The starting design is a nanobody modelled against a putative 3-methyladenine DNA glycosylase from Chlorobiales. All structures and binding outcomes here are computer predictions rather than measurements.

Target sequence: MKKLLPSFYEQPTLEVATALLGKILVRKLDDEILAGKIVETEGYIADIDNACHAYRGITERNKMMFGKAGTAYVYFTYGNHFMLNVVTEPEGKAAAVLIRALEPLKGLDEMKSRRGVEKLVDLTNGPGKLTQAMGIDRALNGISLQSKELYIADGETIARKDIVVTARVGISQSKDLPWRFYINENKFVSKGKPSADINR

Starting nanobody: QVQLVESGGGVVQPGRSLRLSCAASGFINIFDEMGWYRQAPGKQRELVASIIIEDGEINYADSVKGRFTISRDNSKNTMYLQMNSLKPEDTAVYYCAKIWTFAPIKNEYWGQGTQVTVSS

Co-folded model of the target and the binder:
């Protein structure tokens, strides 16, 4: 699998978010390689989005968002879930793409063990589910996506007509921003509902 | 961060040819539409020619069909406009553009423009 080059992540955030659909998230554990196709993403751009962690400026918690494009930003939520974000755009601009769901491809038994579920569709169809399934936690925060431990490989190109645009899920601010993207009619997309109806 | 740099404009006599180039910095996204637009004095900016990267579909304004040819070199991130049989009404500032659209979202990136003047 050919890793996405650093220049890919330097693109404008929403262009990265859509282009990541169909690409393959790869996690190398000691004895296992786990992989999933990215089927759902969300964009976060601090300058204009008060739902973004970095909207009010840099902190120790969010400083990774200001870092080099192609860096993983992993943070823990109060719901016992880690969120995997990919830092985008040149260093100093706080922007990232949240990986919200995967279609599982490789290492399925390990994913089932980590998740405690049997159905494939339940392994990685949510942002906290996929990190649990893939063994992604704060130890990977700040890691380069050129690393052996975590990277995104080139994969299927998803046609524009097969990409759905909606408002983001589970936010209370900037609810109208249409910065959630997913593969149409894919059963591995999360069950979350958009925070607003952008169609009116 | 996205930069578009046009070159190749100038003053030419009617019937002659010019070739415009647009060098794009960074990455060209599969969902981009790249194109040439022009604005004559006192007129609105209008499409001249475009390429949809995803499928290679090319569109031309009726006024330039058969005379102008848009093309690109993926290895150099460069788009071209070959302008043959130039007419005085082709006089305008020509802009290179990279447009990414996922309704309702639209990202537009424009070059600085290059002057084309067709006069005897």
């Amino acid at each position: 699998m050919k890793k996405l080059l650093p220049s890919f992540y330097e693109q404008p955030t929403l262009e990265v978010a859509t282009a990541l659909l169909g690409k393959i998230l790869v996690r190398k554990l000691d004895d296992e390689i786990l992989a999933g196709k990215i089927v759902e993403t969300e964009g976060y751009i601090a300058d204009i989005d008060n739902a973004c962690h970095a909207y009010r400026g840099i902190t120790e918690r969010n400083k990774m968002m200001f870092g080099k494009a192609g860096t993983a930003y992993v943070y823990f939520t109060y719901g016992n879930h880690f969120m995997l974000n990919v830092v985008t755009e040149p260093e100093g601009k706080a922007a990232a793409v949240l990986i919200r769901a995967l279609e599982p491809l490789k290492g399925l038994d390990e994913m089932k063990s980590r998740r405690g579920v049997e159905k494939l569709v339940d392994l990685t169809n949510g942002p906290g589910k996929l990190t649990q399934a893939m063994g992604i936690d704060r130890a990977l925060n700040g890691i380069s996506l050129q690393s052996k431990e975590l990277y995104i490989a080139d994969g299927e190109t998803i046609a524009r007509k097969d990409i759905v645009v909606t408002a983001r899920v589970g936010i209370s601010q900037s609810k109208d921003l249409p910065w959630r993207f997913y593969i149409n009619e894919n059963k591995f997309v999360s069950k979350g509902k958009p925070s607003a109806d952008i169609n009116r | 961060q996205v930069q578009l740099v046009e070159s190749g404009g100038g003053v030419v006599q009617p019937g002659r040819s010019l070739r415009l180039s647009c060098a794009a910095s960074g990455f060209i996204n599969i969902f981009d539409e790249m194109g040439w637009y022009r604005q004559a004095p006192g007129k609105q900016r209008e499409l001249v020619a475009s390429i949809i990267i995803e499928d290679g579909e090319i569109n031309y304004a009726d006024s330039v069909k058969g005379r102008f040819t848009i093309s690109r070199d993926n290895s150099k991130n460069t788009m071209y406009l070959q302008m043959n049989s130039l007419k005085p009404e082709d006089t305008a500032v020509y802009y290179c553009a990279k447009i990414w659209t996922f309704a309702p979202i639209k990202n537009e990136y424009w070059g600085q423009g290059t002057q084309v003047t067709v006069s005897s």

Numbering runs sequentially along each chain, not by an antibody scheme, and residues are the binder's unless marked as the target's. In CDR1, Phe27 rests on target Phe8 and Gln11. Phe31 and CDR3's Phe102 share target Thr18, Arg160 and Ile163, while CDR2's Glu54 reaches that arginine's backbone. Elsewhere in CDR3, Trp100 and Ile105 cover target Leu14, and Lys98, Asn107 and Tyr109 make polar contacts with target Glu15.

## Trial 1: Lys98 and Pro104

Lys98 forms a salt bridge with target Glu15, and Pro104 rests against target Pro178. What does K98Y/P104T do?

Prediction: Computed binding goes down sharply, with no reliable bound arrangement, so the starting design remains the baseline. Tyrosine cannot replace lysine's charge, and threonine may loosen the loop; either could be responsible.

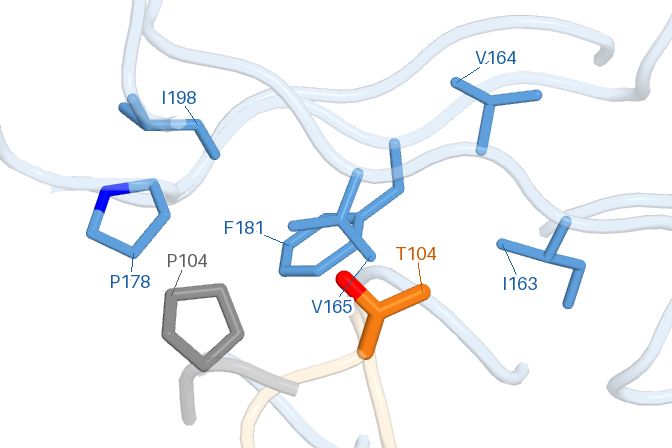
P104T laid onto the baseline pose near target Val165 and Pro178, with the old side chain gray, the new one orange and target residues blue. Only one of the repeated predictions is pictured each time, with dashes for its possible hydrogen bonds; only those that persist from model to model count as bonds in the text.

## Trial 2: Phe27 and Thr101

Phe27 lies against target Phe8 and Gln11, while Thr101 hydrogen-bonds through its backbone to target Arg160. How does F27Y/T101W fare?

Prediction: Computed binding is essentially unchanged, and the baseline stays. Tyr27 keeps its neighbours and adds target Ser7. Trp101 retains the backbone bond, which may explain why such a different side chain is tolerated.

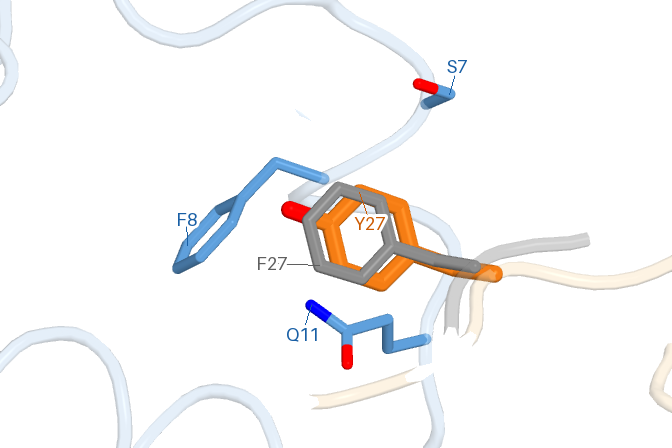
F27Y beside target Ser7, Phe8 and Gln11.

## Trial 3: Three rings and Glu54

Phe31 and Phe102 both contact target Thr18, Arg160 and Ile163. Glu54 hydrogen-bonds to the backbone of target Arg160, and Tyr109 to target Glu15. What follows from F31P/E54R/F102D/Y109F?

Prediction: The set is predicted to destabilize the complex severely and is dropped. No dependable pose emerges. Removing two packing rings and placing a positive charge near target Arg160 are plausible causes, though none is isolated.

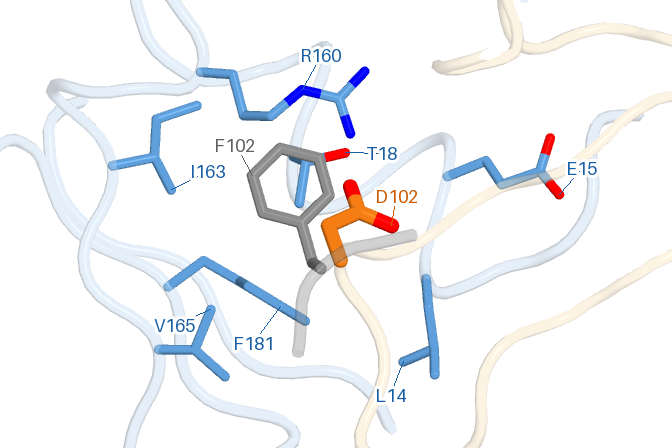
F102D laid onto the baseline pose among target Thr18, Arg160, Ile163 and Val165.

## Trial 4: Across the three loops

Ile30 grazes target Thr157, Phe31 and Glu54 contact target Arg160, and Asn107 hydrogen-bonds to target Glu15. What happens with I30D/F31Y/E54H/N107E?

Prediction: Computed binding goes far down, and the baseline holds. The variant cannot be placed with any certainty. Glu107 might repel target Glu15, but any of the four substitutions could contribute.

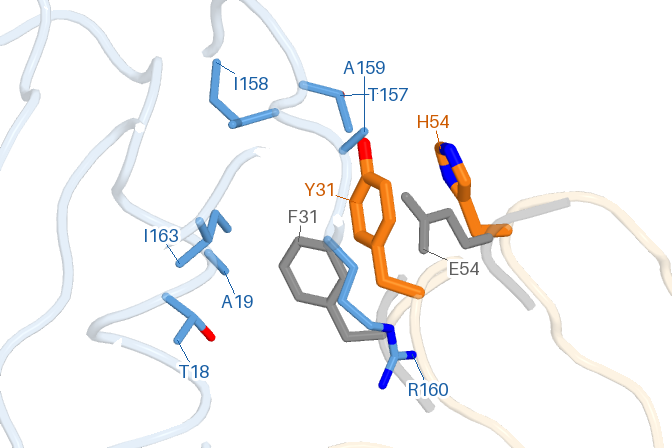
F31Y/E54H laid onto the baseline pose near target Thr18, Ile158 and Arg160.

## Trial 5: Ile28 and Phe31

Ile28 has no lasting target contact, whereas Phe31 sits against target Thr18, Arg160 and Ile163. How does I28L/F31Y compare?

Prediction: The pair is predicted to stabilize the complex and becomes the baseline. Tyr31 preserves the old contacts and adds a hydrogen bond to the backbone of target Ile158, while Leu28 just brushes target Gln11. The added hydroxyl is the likelier explanation, although it is not tested alone.

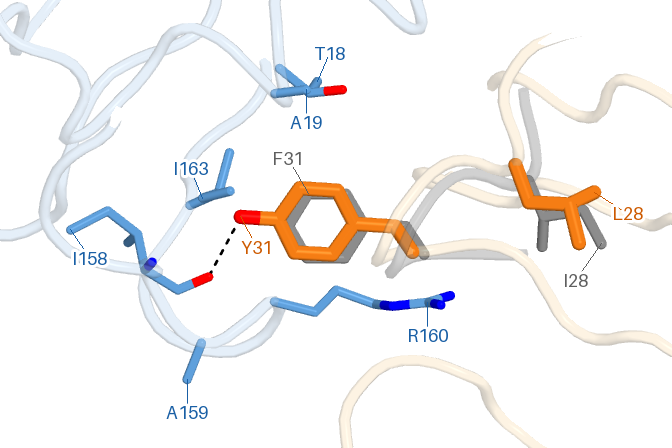
I28L/F31Y with target Thr18, Ile158, Arg160 and Ile163.

## Trial 6: Phe27 and Ile105

Phe27 now touches target Ser7, Phe8 and Gln11, and Ile105 nestles among target Leu14, Pro178 and Phe181. What is the effect of F27R/I105Y?

Prediction: Computed binding goes down, so neither substitution is kept. Arg27 retains the same neighbours. Tyr105 contacts and hydrogen-bonds to target Trp179 but leaves target Phe181, and Asn29 loses its bond to target Gln11. These losses may outweigh the new bond.

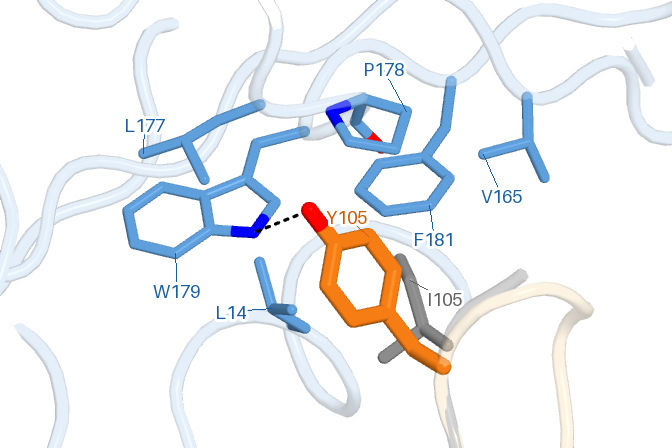
I105Y among target Leu14, Pro178, Trp179 and Phe181.

## Trial 7: Ile53 and Ile105

Ile53 in CDR2 makes no consistent target contact, while Ile105 occupies the hydrophobic patch at target Leu14, Pro178 and Phe181. Where does I53Y/I105L lead?

Prediction: Computed binding goes up, and both substitutions carry forward. Leu105 keeps the patch and also reaches target Trp179, suggesting that leucine's branching fits it better. Tyr53 still has no regular partner, but neighbouring Glu54 gains a salt bridge with target Arg160, so an indirect contribution is possible.

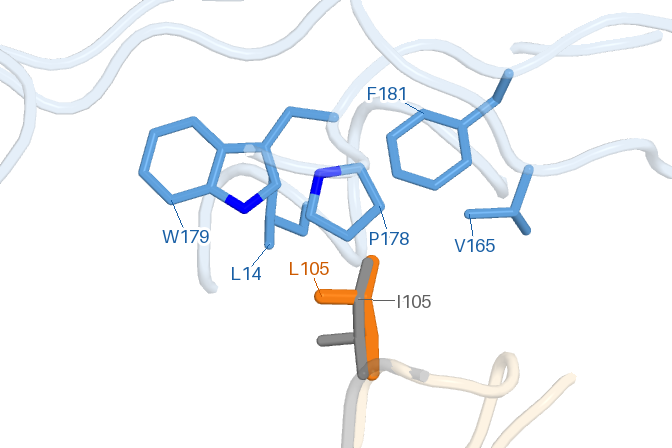
I105L among target Leu14, Pro178, Trp179 and Phe181.

## Trial 8: CDR1 and Phe102

Phe27 and Asn29 contact target Gln11, Asp32 sits near the similarly charged target Glu15, and Phe102 covers target Thr18, Arg160, Ile163 and Val165. What comes of F27Y/N29P/D32T/F102Y?

Prediction: These substitutions are predicted to destabilize the complex greatly and are discarded. There is no trustworthy pose to explain why. Since Tyr27 is tolerated in trial 2, suspicion falls on the others; proline, for example, could distort CDR1.

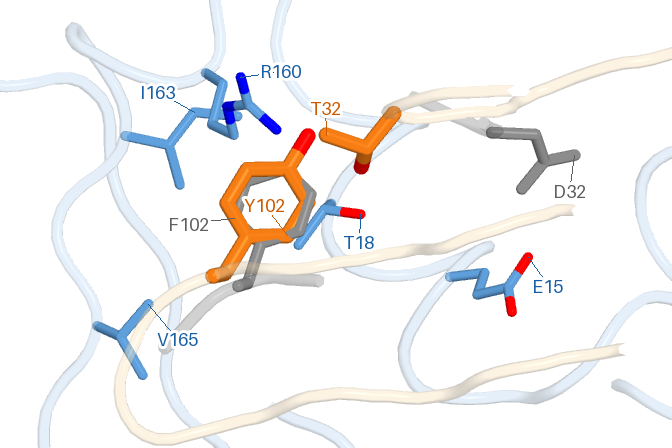
D32T/F102Y near target Glu15, Thr18, Arg160 and Ile163.

## Trial 9: Glu54 and Phe102

Glu54 holds target Arg160 by a salt bridge and a hydrogen bond, and Phe102 spans target Thr18, Arg160, Ile163 and Val165. What if both shrink, in E54D/F102V?

Prediction: Computed binding goes down, leaving the baseline in place. Asp54 only skims target Thr157, and Val102 keeps just target Thr18 and Ile163. Pro104 gains target Val165, but Leu105 loses target Trp179. In this setting, the shorter side chains appear to fall short of target Arg160.

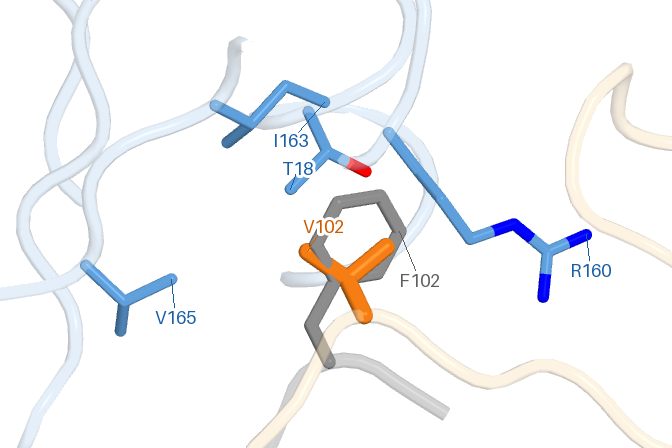
F102V beside target Thr18, Arg160, Ile163 and Val165.

## Trial 10: Phe27 and Glu54

Phe27 leans on target Ser7, Phe8 and Gln11, and Glu54 pairs with target Arg160. How does the complex respond to F27T/E54W?

Prediction: Computed binding goes down steeply, and the pair is set aside. No clear binding mode remains. Tryptophan cannot form the salt bridge and threonine offers less surface than a ring, so both may matter.

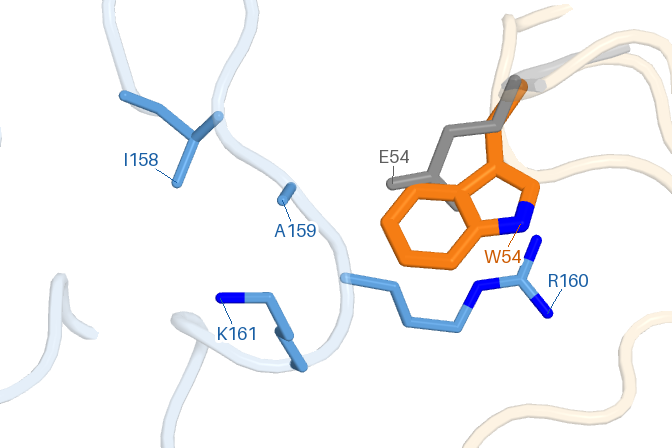
E54W laid onto the baseline pose beside target Ile158, Ala159, Arg160 and Lys161.

## Trial 11: Tyr31 and Asp32

Tyr31 hydrogen-bonds to the backbone of target Ile158, and Asp32 lies close to another acid, target Glu15. What does Y31F/D32K bring?

Prediction: It is predicted to destabilize the complex strongly, with no convincing pose, and is not adopted. Phe31 lacks the bonding hydroxyl but is compatible with the starting interface, which casts suspicion on Lys32. Despite its complementary charge, lysine may be too long here or too near target Arg160.

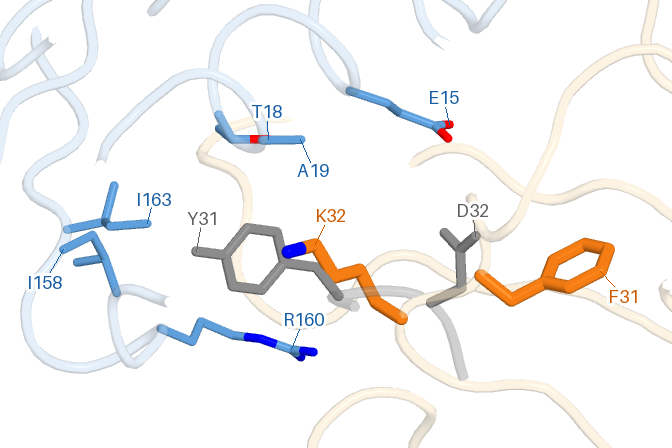
Y31F/D32K laid onto the baseline pose near target Glu15, Ile158 and Arg160.

## Trial 12: Glu54 and Tyr109

Glu54 bridges to target Arg160, and Tyr109 hydrogen-bonds to target Glu15. What results from E54R/Y109G?

Prediction: The baseline stays, because computed binding goes far down. The variant's position is uncertain, but Arg54 would probably repel target Arg160, and glycine has no side chain to offer target Glu15.

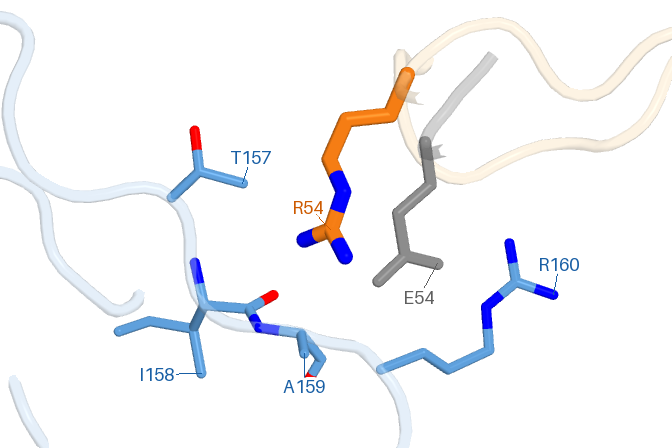
E54R laid onto the baseline pose beside target Thr157, Ile158, Ala159 and Arg160.

## Trial 13: Three charges and Phe102

Asp32 neighbours target Glu15, Glu54 and Phe102 both engage target Arg160, and Lys106 has no stable target partner. How does D32S/E54D/F102V/K106R perform?

Prediction: The combination is predicted to stabilize the complex and becomes the baseline. Ser32 lightly touches target Arg160, Asp54 forms a salt bridge with it, and Thr101 regains its backbone bond to it. Val102 contacts target Thr18 and Ile163, while Leu28 takes over from Phe27 against target Phe8 and Gln11.

E54D/F102V alone loses against the same baseline in trial 9, so D32S/K106R makes the difference. As Arg106 finds no partner either, the likelier reason is that a small, neutral serine relieves repulsion from target Glu15. Removing the acid is no guarantee, however: the variants carrying the larger threonine or lysine fare badly.

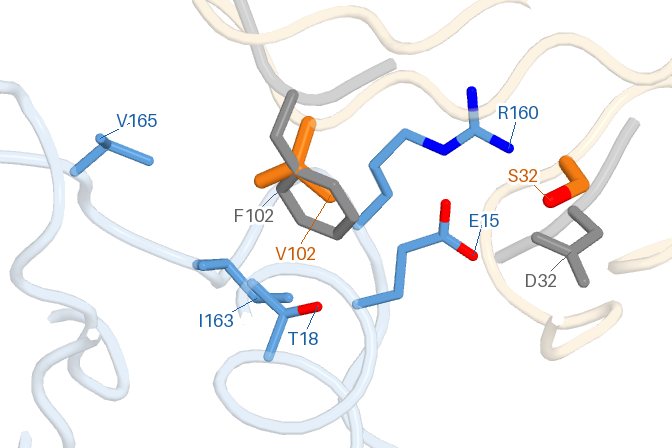
D32S/F102V with target Glu15, Thr18, Arg160 and Ile163.

## Trial 14: Glu33 and Ile52

Neither Glu33 in CDR1 nor Ile52 in CDR2 touches the target consistently. What does E33D/I52R change?

Prediction: Computed binding goes up, and the pair joins the baseline. Asp33 forms a salt bridge with target Arg160, which Arg52 only grazes. The Gly26 backbone gains a bond to target Gln11, and Ile30 settles on target Ala19. The added charge pairing is a plausible cause, though the two substitutions are not separated.

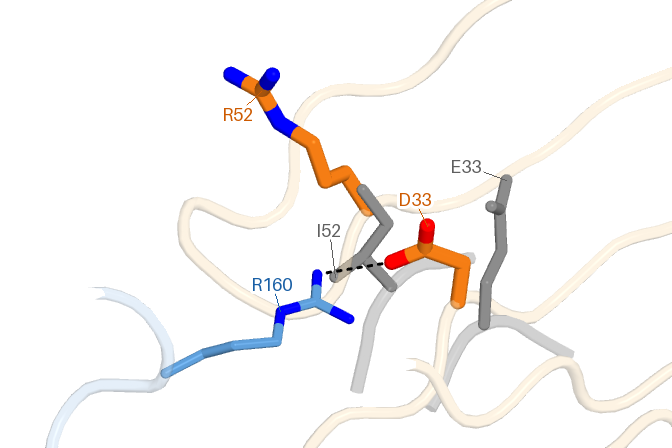
E33D/I52R beside target Arg160.

## Trial 15: Tyr31 and Pro104

Tyr31 engages target Thr18, Ile158, Arg160 and Ile163, and Pro104 lies on target Val165 and Pro178. What is the outcome of Y31K/P104L?

Prediction: The pair is predicted to destabilize the complex markedly and is rejected. Neither new residue keeps a lasting target contact. Gly26, Phe27 and Leu28 lose contacts with target Gln11, while Ile30 moves against target Gln11 and Glu15. Losing the ring and the rigid proline may let the binder shift.

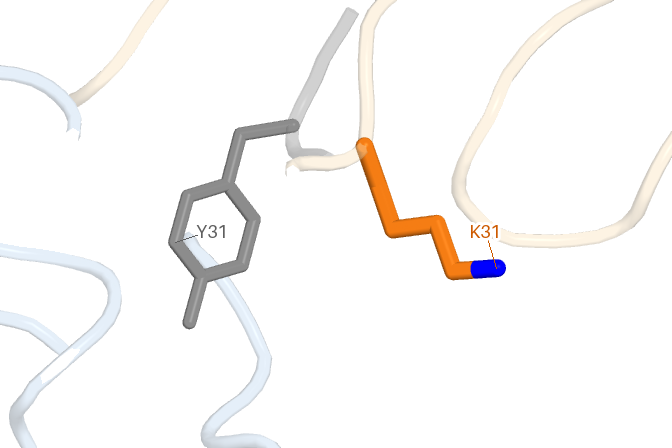
Y31K, with the baseline binder laid onto the variant's pose.

## Trial 16: Tyr31 and Trp100

Tyr31 bonds to the backbone of target Ile158, and Trp100 covers target Leu14, Glu15 and Thr18. How does Y31W/W100T turn out?

Prediction: Computed binding goes down heavily, and the baseline is retained. With no well-defined pose, the cause is uncertain. Trp31 lacks tyrosine's hydroxyl and may crowd its site, while Thr100 probably leaves much of the helix surface uncovered.

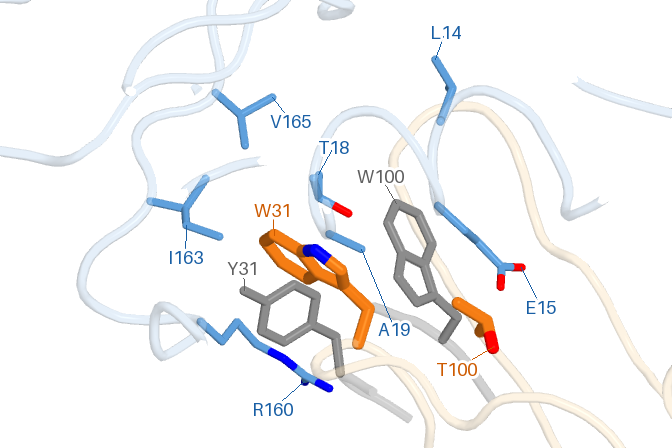
Y31W/W100T near target Leu14, Glu15, Thr18 and Arg160.

## What does this target want from a binder?

The best design comes from trial 14, with computed binding far above that of the start. It carries I28L/F31Y/D32S/E33D/I52R/I53Y/E54D/F102V/I105L/K106R.

Final nanobody: QVQLVESGGGVVQPGRSLRLSCAASGFLNIYSDMGWYRQAPGKQRELVASIRYDDGEINYADSVKGRFTISRDNSKNTMYLQMNSLKPEDTAVYYCAKIWTVAPLRNEYWGQGTQVTVSS

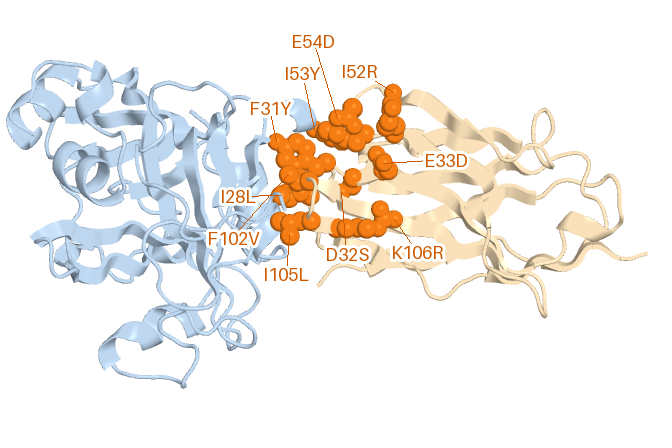
The final complex, with the target pale blue, the binder pale orange and side chains that differ from the start as orange spheres.

The predictions favor surrounding target Arg160 with acids at binder positions 33 and 54, plus a tyrosine at 31 that also bonds to the backbone of target Ile158. Around target Glu15, they favor keeping the charge of Lys98 and the hydrogen bonds of Asn107 and Tyr109, with a small, neutral residue at 32.

Nonpolar side chains carry much of the remaining modelled interface: Leu28 on target Phe8, Trp100 on target Leu14 and Thr18, Pro104 on target Val165 and Pro178, and Leu105 reaching target Trp179 and Phe181. Asp54 and Val102 are favored only in company with Ser32 and Arg106.

The predictions disfavor variants with a positive or aromatic residue at 54, with proline, lysine or tryptophan at 31, or without Trp100 or the polar partners of target Glu15. Because every trial combines substitutions, these preferences are firmer for the combinations than for any single residue.